Target, a bacterial bifunctional riboflavin kinase/FMN adenylyltransferase: MQIFSDTRKLRKKAANPVVTLGNFDGLHLGHQEILRKVRERAKKLGCPSVVYTFEPHPLKVIAPEKSPPLILDPAKKAELVESFGIDYMVVARFTKEFAAKHPREFVEEELLPLGVREVWVGHDFSFGTGRAGTVEYLQALGRELGFSVRVVPAYRKGGEVVSSSRIRRLVAEGSVGKAGMLLAGLSP

Starting design, a 63-residue minibinder: MNYFIMTAKELLKLFEEKAKKFPEKYKDILKHYKKLEKEGFGEDGYYNLASDLAALEYELEKQ

Backbone model:
């Protein structure tokens, strides 16, 4: 699997992909289900699959001395993404300037040059300054600019939603074993 | 995994304090995060709060 820092060089290698956008923080069971579905969808359409993610975590940028250790090492994250049969990975650099970017600017700079077919996001996804980039906003851009948006529902295990926020809360409370169960394949 | 992390509650308090410099721009997003604090942050809520704080700091540095 080739890894890129942005989509500029990727556009020469991958035409009209299925792209999933997310933080993929910890690559928990919910993330792993998204990767499987995206790979299956790209295969059905006969096009490349792309994971688009961000590093470092924003807290590392604003308060590095108070930033949590990574749930998952970036090199290990890339290995796991590859193991799901994803064709390409983009790891965009998170900076304060990037965080202040308007959502339309991101789509026009990073997604449109790929001729993206489908963009897959979680149901609570948002991006850009002041969180102006809602799922609804991204769907409206897709209708205007010629791509579809797939919204992935929350993943449940044992009747409860699996999320990065739940995992971080469990770790903060000292419930490391419960957190590890939601990361399956990442626990010692 | 042992973490020494800033909690979502701590992060929200920090965001609210800094957002006072731009009361109209951030009032709706602050309301949104206060609602999430009560209901749960979900997949991206914590990340998004930290990202919005980074954007807010970028704007404060521009003043």
């Amino acid at each position: 699997m080739q890894i890129f820092s942005d989509t500029r060089k990727l556009r020469k290698k991958a035409a009209n992909p299925v792209v999933t956008l997310g933080n993929f923080d910890g690559l928990h069971l919910g993330h792993q289900e998204i990767l499987r579905k995206v790979r299956e969808r790209a295969k059905k359409l006969g096009c490349p699959s792309v994971v688009y993610t961000f590093e470092p975590h924003p807290l590392k940028v604003i308060a590095p001395e108070k930033s949590p250790p990574l749930i998952l090492d970036p090199a290990k994250k890339a290995e796991l993404v590859e193991s799901f049969g994803i064709d390409y990975m983009v790891v965009a650099r998170f900076t304060k300037e990037f965080a202040a970017k308007h959502p339309r600017e991101f789509v026009e700079e990073e997604l449109l040059p790929l001729g993206v077919r489908e963009v897959w996001v979680g149901h609570d996804f948002s991006f850009g300054t002041g969180r102006a980039g809602t799922v609804e906003y991204l769907q409206a851009l897709g209708r205007e600019l010629g791509f579809s948006v797939r919204v992935v529902p929350a993943y449940r295990k044992g009747g409860e939603v699996v999320s990065s926020s739940r995992i971080r809360r469990l770790v903060a409370e000292g419930s490391v074993g419960k957190a590890g169960m939601l990361l399956a394949g990442l626990s010692p | 995994m042992n973490y020494f992390i800033m909690t979502a509650k701590e992060l929200l308090k920090l965001f609210e304090e800094k957002a006072k410099k731009f009361p109209e721009k951030y009032k709706d997003i602050l309301k949104h995060y206060k609602k999430l604090e009560k209901e749960g942050f979900g997949e991206d809520g914590y990340y998004n709060l930290a990202s919005d704080l980074a954007a807010l700091e970028y704007e404060l540095e521009k003043q």

The binder lays its third helix across a mostly nonpolar patch formed by the target's P58, L59, I62, F94, A99 and A100. The start of that helix meets a polar cluster of the target's N23, H28, H31 and D124, and its far end reaches the target's K96. The binder's second helix touches the target's G130 and R131, while its N-terminal loop lies near the target's K66 and P68.

All structures and effects on binding here are computed from predicted complexes, and none is measured. Each variant is built on and compared with the template, the best design up to that point. Changes always refer to binder residues.

The binder is altered by A50V, at a third-helix position that rests against the target's P58. Its predicted grip on the target is thereby greatly loosened. The variant has no reliable placement, so there are no new contacts to read. Alanine probably fills the available space already, and valine's branched side chain may hold the helix away from the proline ring. The starting design remains the template.

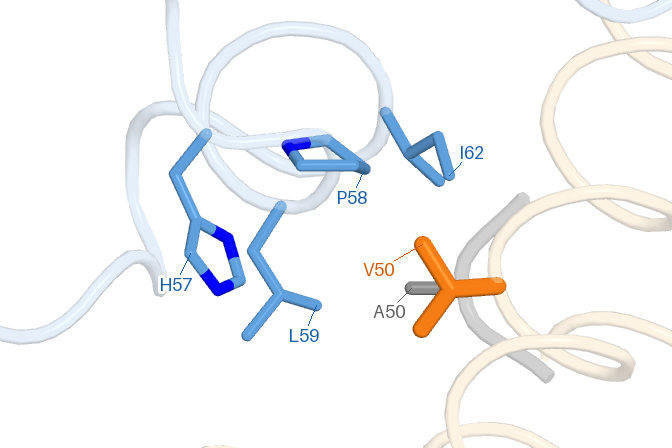
A50V near the target's H57, P58, L59 and I62, with the old side chain gray, the new one orange and target residues blue, as in all the close-ups. Each close-up shows one of several predicted models, with close polar atoms joined by dashes; a bond that most other predictions lack is treated as absent in the text.

E43L and S51F come together, both in the third helix. E43 hydrogen-bonds to the target's H28, H31 and S164, and S51 touches the target's P58 and F94. The pair seems to help predicted binding. The binder shifts, with L43 against the target's I71 and S164, and F51 reaching the target's A99 as well as P58 and F94. The binder's K25 and Y26 gain hydrogen bonds to the target's T129 and G130, while its G42 and N48 lose theirs. Phenylalanine plausibly fills a nonpolar hollow better than serine, and leucine removes a negative charge near the target's D124, though neither change can be credited alone. Both enter the template.

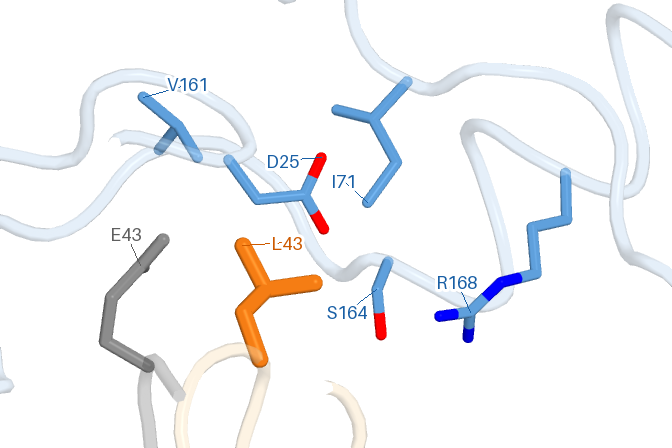
E43L with the target's D25, I71, V161, S164 and R168.

The next variant combines I5F, I29L, A50E and E59N. In the template, I5 touches the target's P68, I29 its G130 and R131, A50 its P58 and L59, and E59 hydrogen-bonds to its T129. Under this variant, interaction with the target is expected to be strongly disfavoured. The binder sits differently: F5 meets the target's A172, L29 keeps only R131, E50 makes only glancing contacts and N59 has no lasting partner. A long, charged side chain at the snug position 50 is a likely culprit, but the other changes may contribute. The template stays.

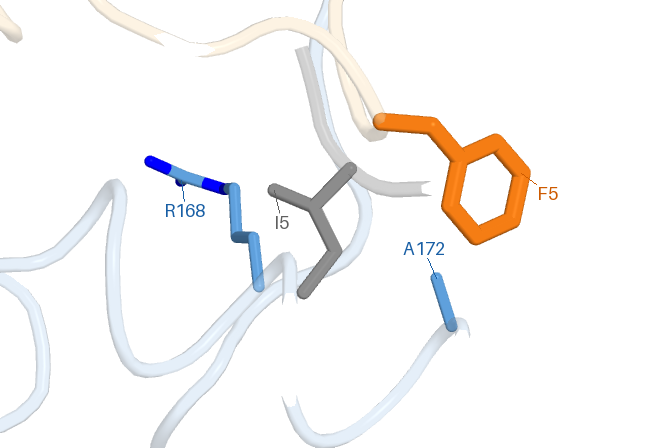
I5F with the target's R168 and A172.

Consider I29M with L43E, which restores the original glutamate. I29 lies against the target's G130 and R131, and L43 against its I71 and S164. The combination is predicted to hurt binding badly. M29 keeps the same partners and E43 regains hydrogen bonds to the target's H28 and H31, but the binder shifts, and its M6 and K25 lose contacts. Restoring hydrogen bonds evidently need not improve an interface, perhaps because burying a charge near the target's D124 is costly. Methionine could also be responsible. Neither change is kept.

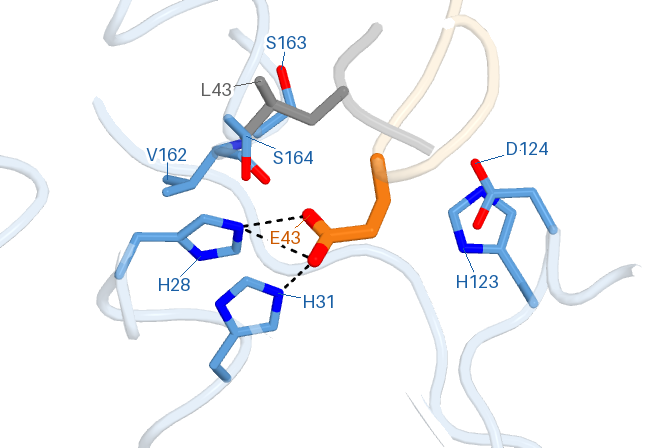
L43E with the target's H28, H31, D124 and S164.

Y46K and F51G replace two aromatic residues in the third helix. Y46 touches the target's H57, L59, P68 and R168, and F51 its P58, F94 and A99. Under these changes, predicted affinity goes down sharply, and the model cannot settle on a bound arrangement. Glycine probably leaves a cavity and weakens the helix, while lysine trades a broad ring for a positive charge near the target's R168. Either could be enough, and both are dropped.

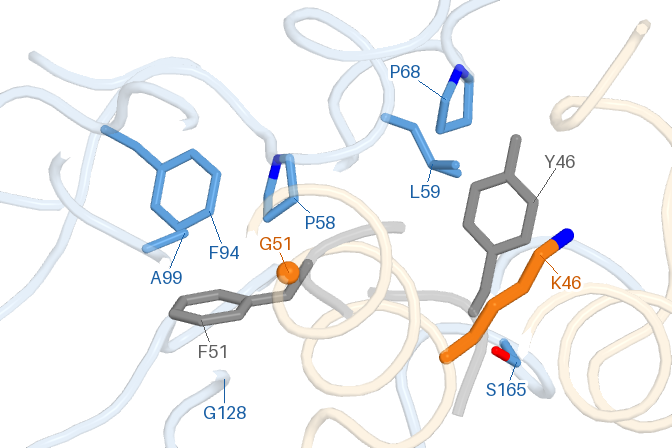
F51G and Y46K with the target's P58, L59, P68, F94 and A99.

The binder is altered by Y47M, where the tyrosine lies against the target's N23, D25, H57 and P58. Its computed grip is kept about as it was. Methionine reaches the same residues, and a shift of the binder trades some peripheral contacts for others. A flexible, nonpolar chain can apparently stand in for the ring here. With no clear gain, the template keeps Y47.

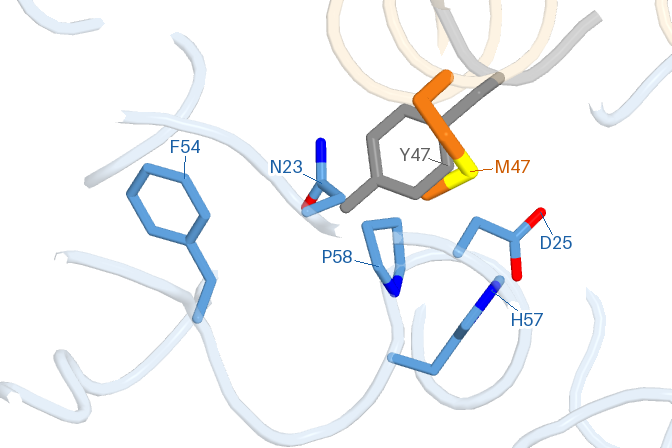
Y47M with the target's N23, D25, F54, H57 and P58.

D44I is paired with Y47W. D44 hydrogen-bonds to the target's N23, H28 and H31, despite sitting near the like charge of its D124, and Y47 occupies the neighbouring site by the target's H57 and P58. The pair seems to hurt predicted binding severely. No dependable complex emerges. Isoleucine cannot supply aspartate's hydrogen bonds, and tryptophan may be too bulky for its site, but the two effects cannot be separated. The template is unchanged.

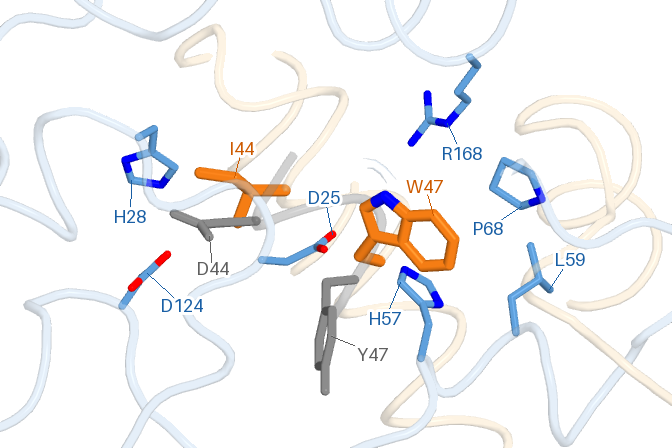
Y47W and D44I with the target's D25, H28, H57 and D124.

A50I changes the alanine facing the target's P58 and L59. Under this variant, modelled interaction with the target is heavily disfavoured, and the binder's position becomes uncertain. Together with valine and glutamate, isoleucine suggests that size is the limit at position 50: even a nonpolar side chain seems unwelcome when it is larger than a methyl group. A50 stays.

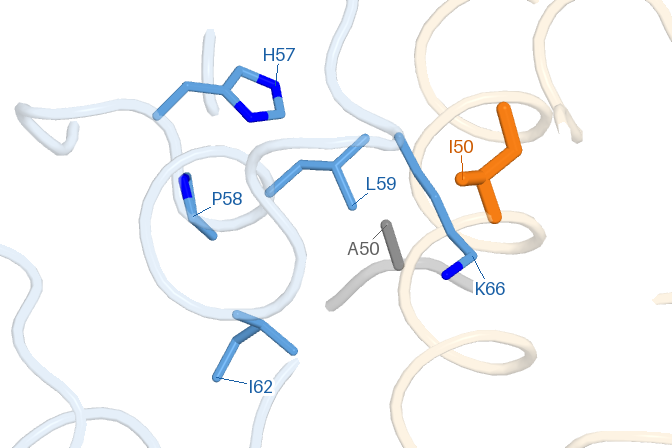
A50I with the target's H57, P58, L59, I62 and K66.

Take A55V, further along the same helix, where alanine meets the target's A99 and A100. It is predicted to do great harm to binding. The model finds no convincing way to dock this variant. Alanine against alanine lets two helices approach closely, and valine probably wedges them apart, besides being a poorer helix former. The change is discarded.

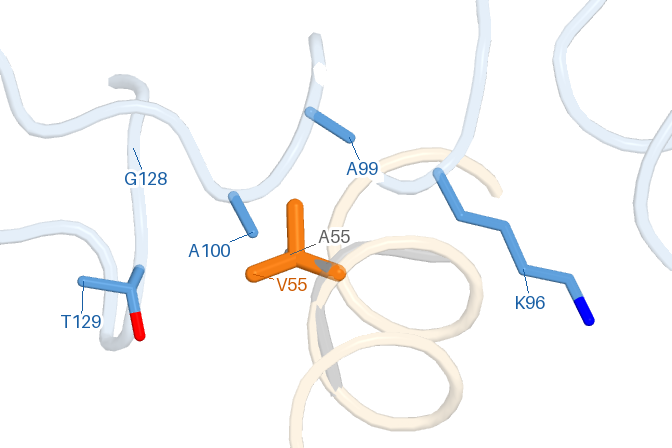
A55V with the target's K96, A99, A100, G128 and T129.

I29V shortens the second-helix residue that touches the target's G130 and R131. Under I29V, predicted affinity goes up. Valine keeps both partners, and contact with the target's I62 passes from the binder's A54 to its E57. The smaller side chain may let the binder settle more comfortably against this target loop, though such modest differences do not really explain the gain. V29 joins the template.

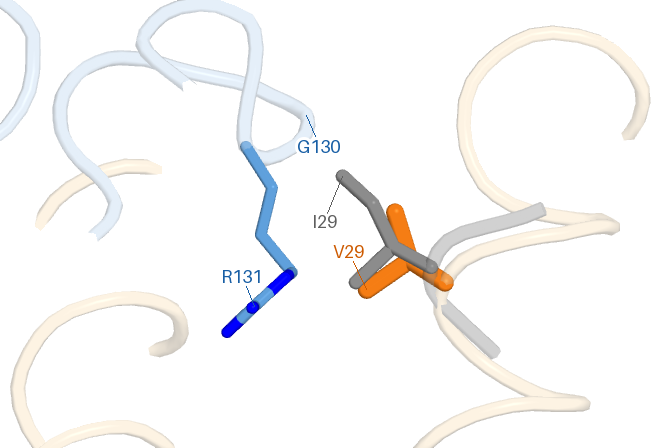
I29V with the target's G130 and R131.

The binder is altered by L14E, V29M, K38D and A54V. L14 and K38, in the first and second helices, have no lasting contact with the target. V29 touches the target's G130 and R131, and A54 its F94 and K96. The predicted grip is thereby much loosened, leaving no trustworthy bound structure. Valine may crowd position 54, as it seems to at 50 and 55. However, methionine gives up the favoured V29, and the new acidic residues could disturb the binder's own fold. None of these changes is carried forward.

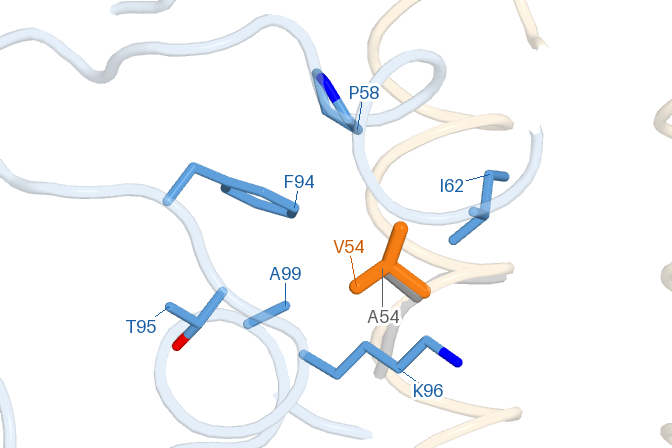
A54V with the target's P58, I62, F94, K96 and A99.

F4N falls in the N-terminal loop, where phenylalanine only brushes the target's K66. It seems not to matter much for predicted binding. Asparagine likewise just grazes the target's E65 and K66, so the ring was probably contributing little. The template keeps F4.

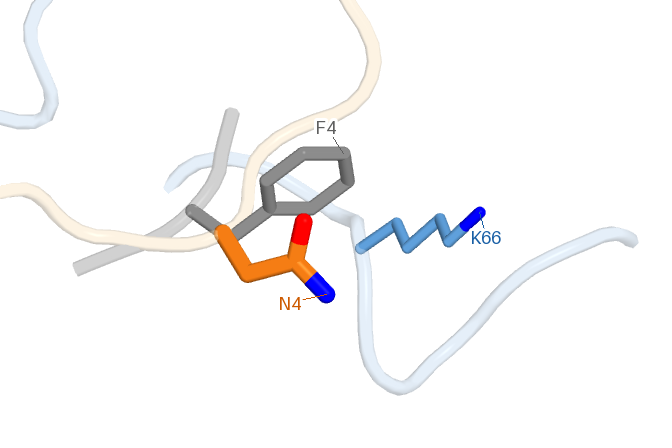
F4N with the target's K66.

E59V changes a glutamate late in the third helix that rests against the target's T129. Under this variant, interaction with the target is predicted to be strongly disfavoured, with no well-defined complex. One contact hardly explains so large a loss. Glutamate may matter partly because it supports the helix and suits a water-exposed edge, which would also fit the earlier variant containing E59N. E59 is retained.

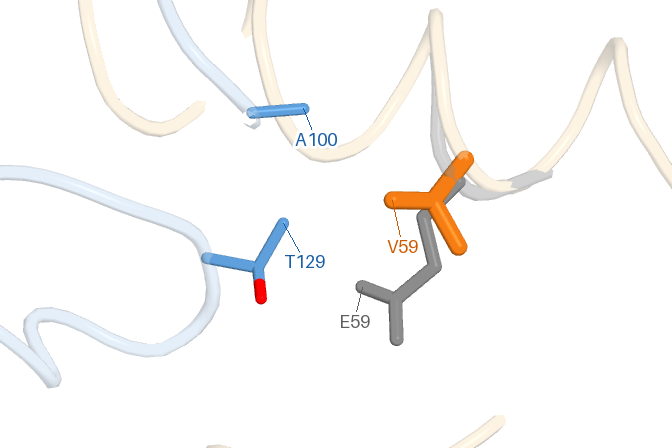
E59V with the target's A100 and T129.

Now take Y3M, at a loop position with no persistent target contact. It does not appreciably change computed binding. Methionine finds no partner either, and the binder's V29 loses touch with the target's G130 at no evident cost. Position 3 appears to lie outside the working interface, and the template stays as it is.

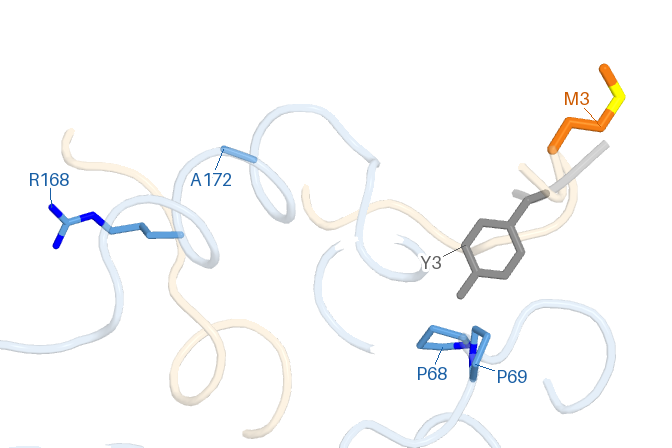
Y3M with the target's P68, P69, R168 and A172.

Y47F removes the hydroxyl from the tyrosine lying against the target's N23, D25, H57 and P58. Under Y47F, predicted affinity falls steeply. Phenylalanine keeps the target's N23 and P58 and gains F54, but loses D25 and H57. The binder's M6 and Y26 also lose hydrogen bonds. The missing hydroxyl cannot be the whole explanation, since methionine lacks it too and is tolerated. Perhaps a rigid, wholly nonpolar ring settles differently, whereas methionine bends to cover tyrosine's contacts. The change is not kept.

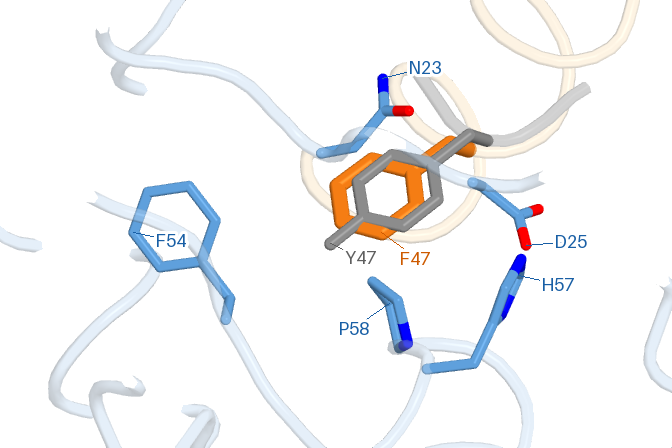
Y47F with the target's N23, D25, F54, H57 and P58.

The binder is altered by E61P, near its C-terminus, where glutamate forms a salt bridge with the target's K96. Its modelled grip is thereby greatly weakened. Proline makes no lasting contact, and the binder adopts a different orientation. The change removes the charge pair and probably disrupts the end of the helix as well, since proline has no backbone NH to donate. E61 stays.

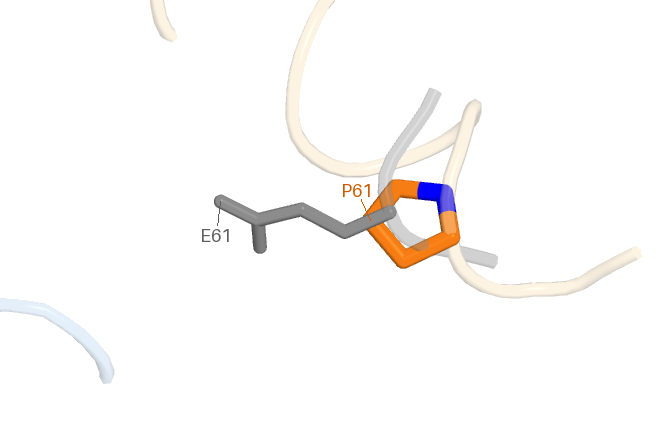
E61P, with no target residue close enough to be drawn.

Y3V, F4N, F41M and Y47M arrive together. Y3 has no regular partner, F4 skims the target's K66, and F41, in the loop before the third helix, skims its V161 and S164. Y47 touches the target's N23, D25, H57 and P58. The set seems to help predicted binding. V3 remains free, while the backbones of N4 and the binder's M6 hydrogen-bond to the target's S67. M41 rests against the target's L186 and forms a backbone hydrogen bond with its S187. M47 keeps tyrosine's partners and adds the target's F54. F4N and Y47M were each neutral alone, so the gain may come from the new anchoring at position 41 or from the combination. All four enter the template.

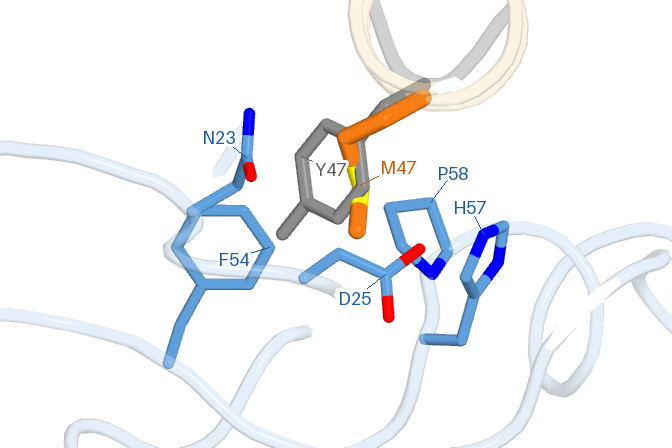
Y47M with the target's N23, D25, F54, H57 and P58.

E57H changes a third-helix glutamate that touches the target's I62 and forms a salt bridge with its K96. Under this variant, interaction with the target is expected to be disfavoured. Histidine still touches both residues, and the binder's Y46 picks up the target's L59, but the salt bridge is gone. A mostly neutral ring probably cannot replace a negative charge beside this lysine. The template keeps E57.

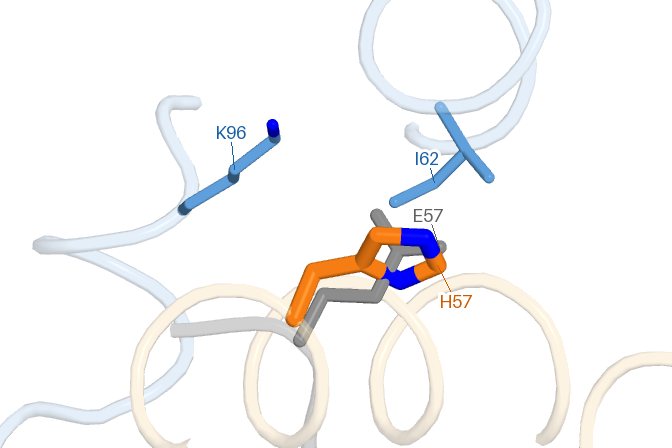
E57H with the target's I62 and K96.

The best design overall carries Y3V, F4N, I29V, F41M, E43L, Y47M and S51F. It is predicted to bind far better than the starting design, and its interface is modelled with confidence.

Final design: MNVNIMTAKELLKLFEEKAKKFPEKYKDVLKHYKKLEKEGMGLDGYMNLAFDLAALEYELEKQ

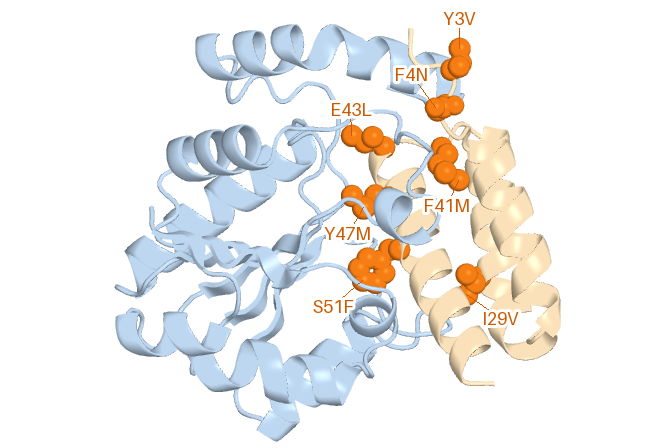
The whole final complex, with the target pale blue, the binder pale orange and the side chains that differ from the start shown as orange spheres.

For this target, the predictions favour a binder whose third helix carries the interface, with large side chains in the hollows and small ones at the close approaches. The binder's F51 sits among the target's F54, P58, F94, F98, A99 and F127, and its Y46 covers the target's H57, P68, P69 and L186. Position 47 accepts methionine or tyrosine, but fares badly with phenylalanine. Positions 50 and 55 favour alanine, and 54 probably does too, although it was changed only in company.

At the start of that helix, the favoured designs pair a nonpolar L43 with D44, which hydrogen-bonds to the target's H28 and H31. At the far end, the predictions favour acidic residues at 57 and 61 beside the target's K96, and glutamate at 59 by its T129. Around the edges, valine suits position 29 against the target's R131, and M41 and the N-terminal loop add backbone hydrogen bonds, while the side chains at 3 and 4 seem to matter little. The predictions argue against enlarging the closely packed alanines, stripping out the aromatics at 46 and 51 together, giving up the charge pairs with the target's K96, or putting proline in the binding helix.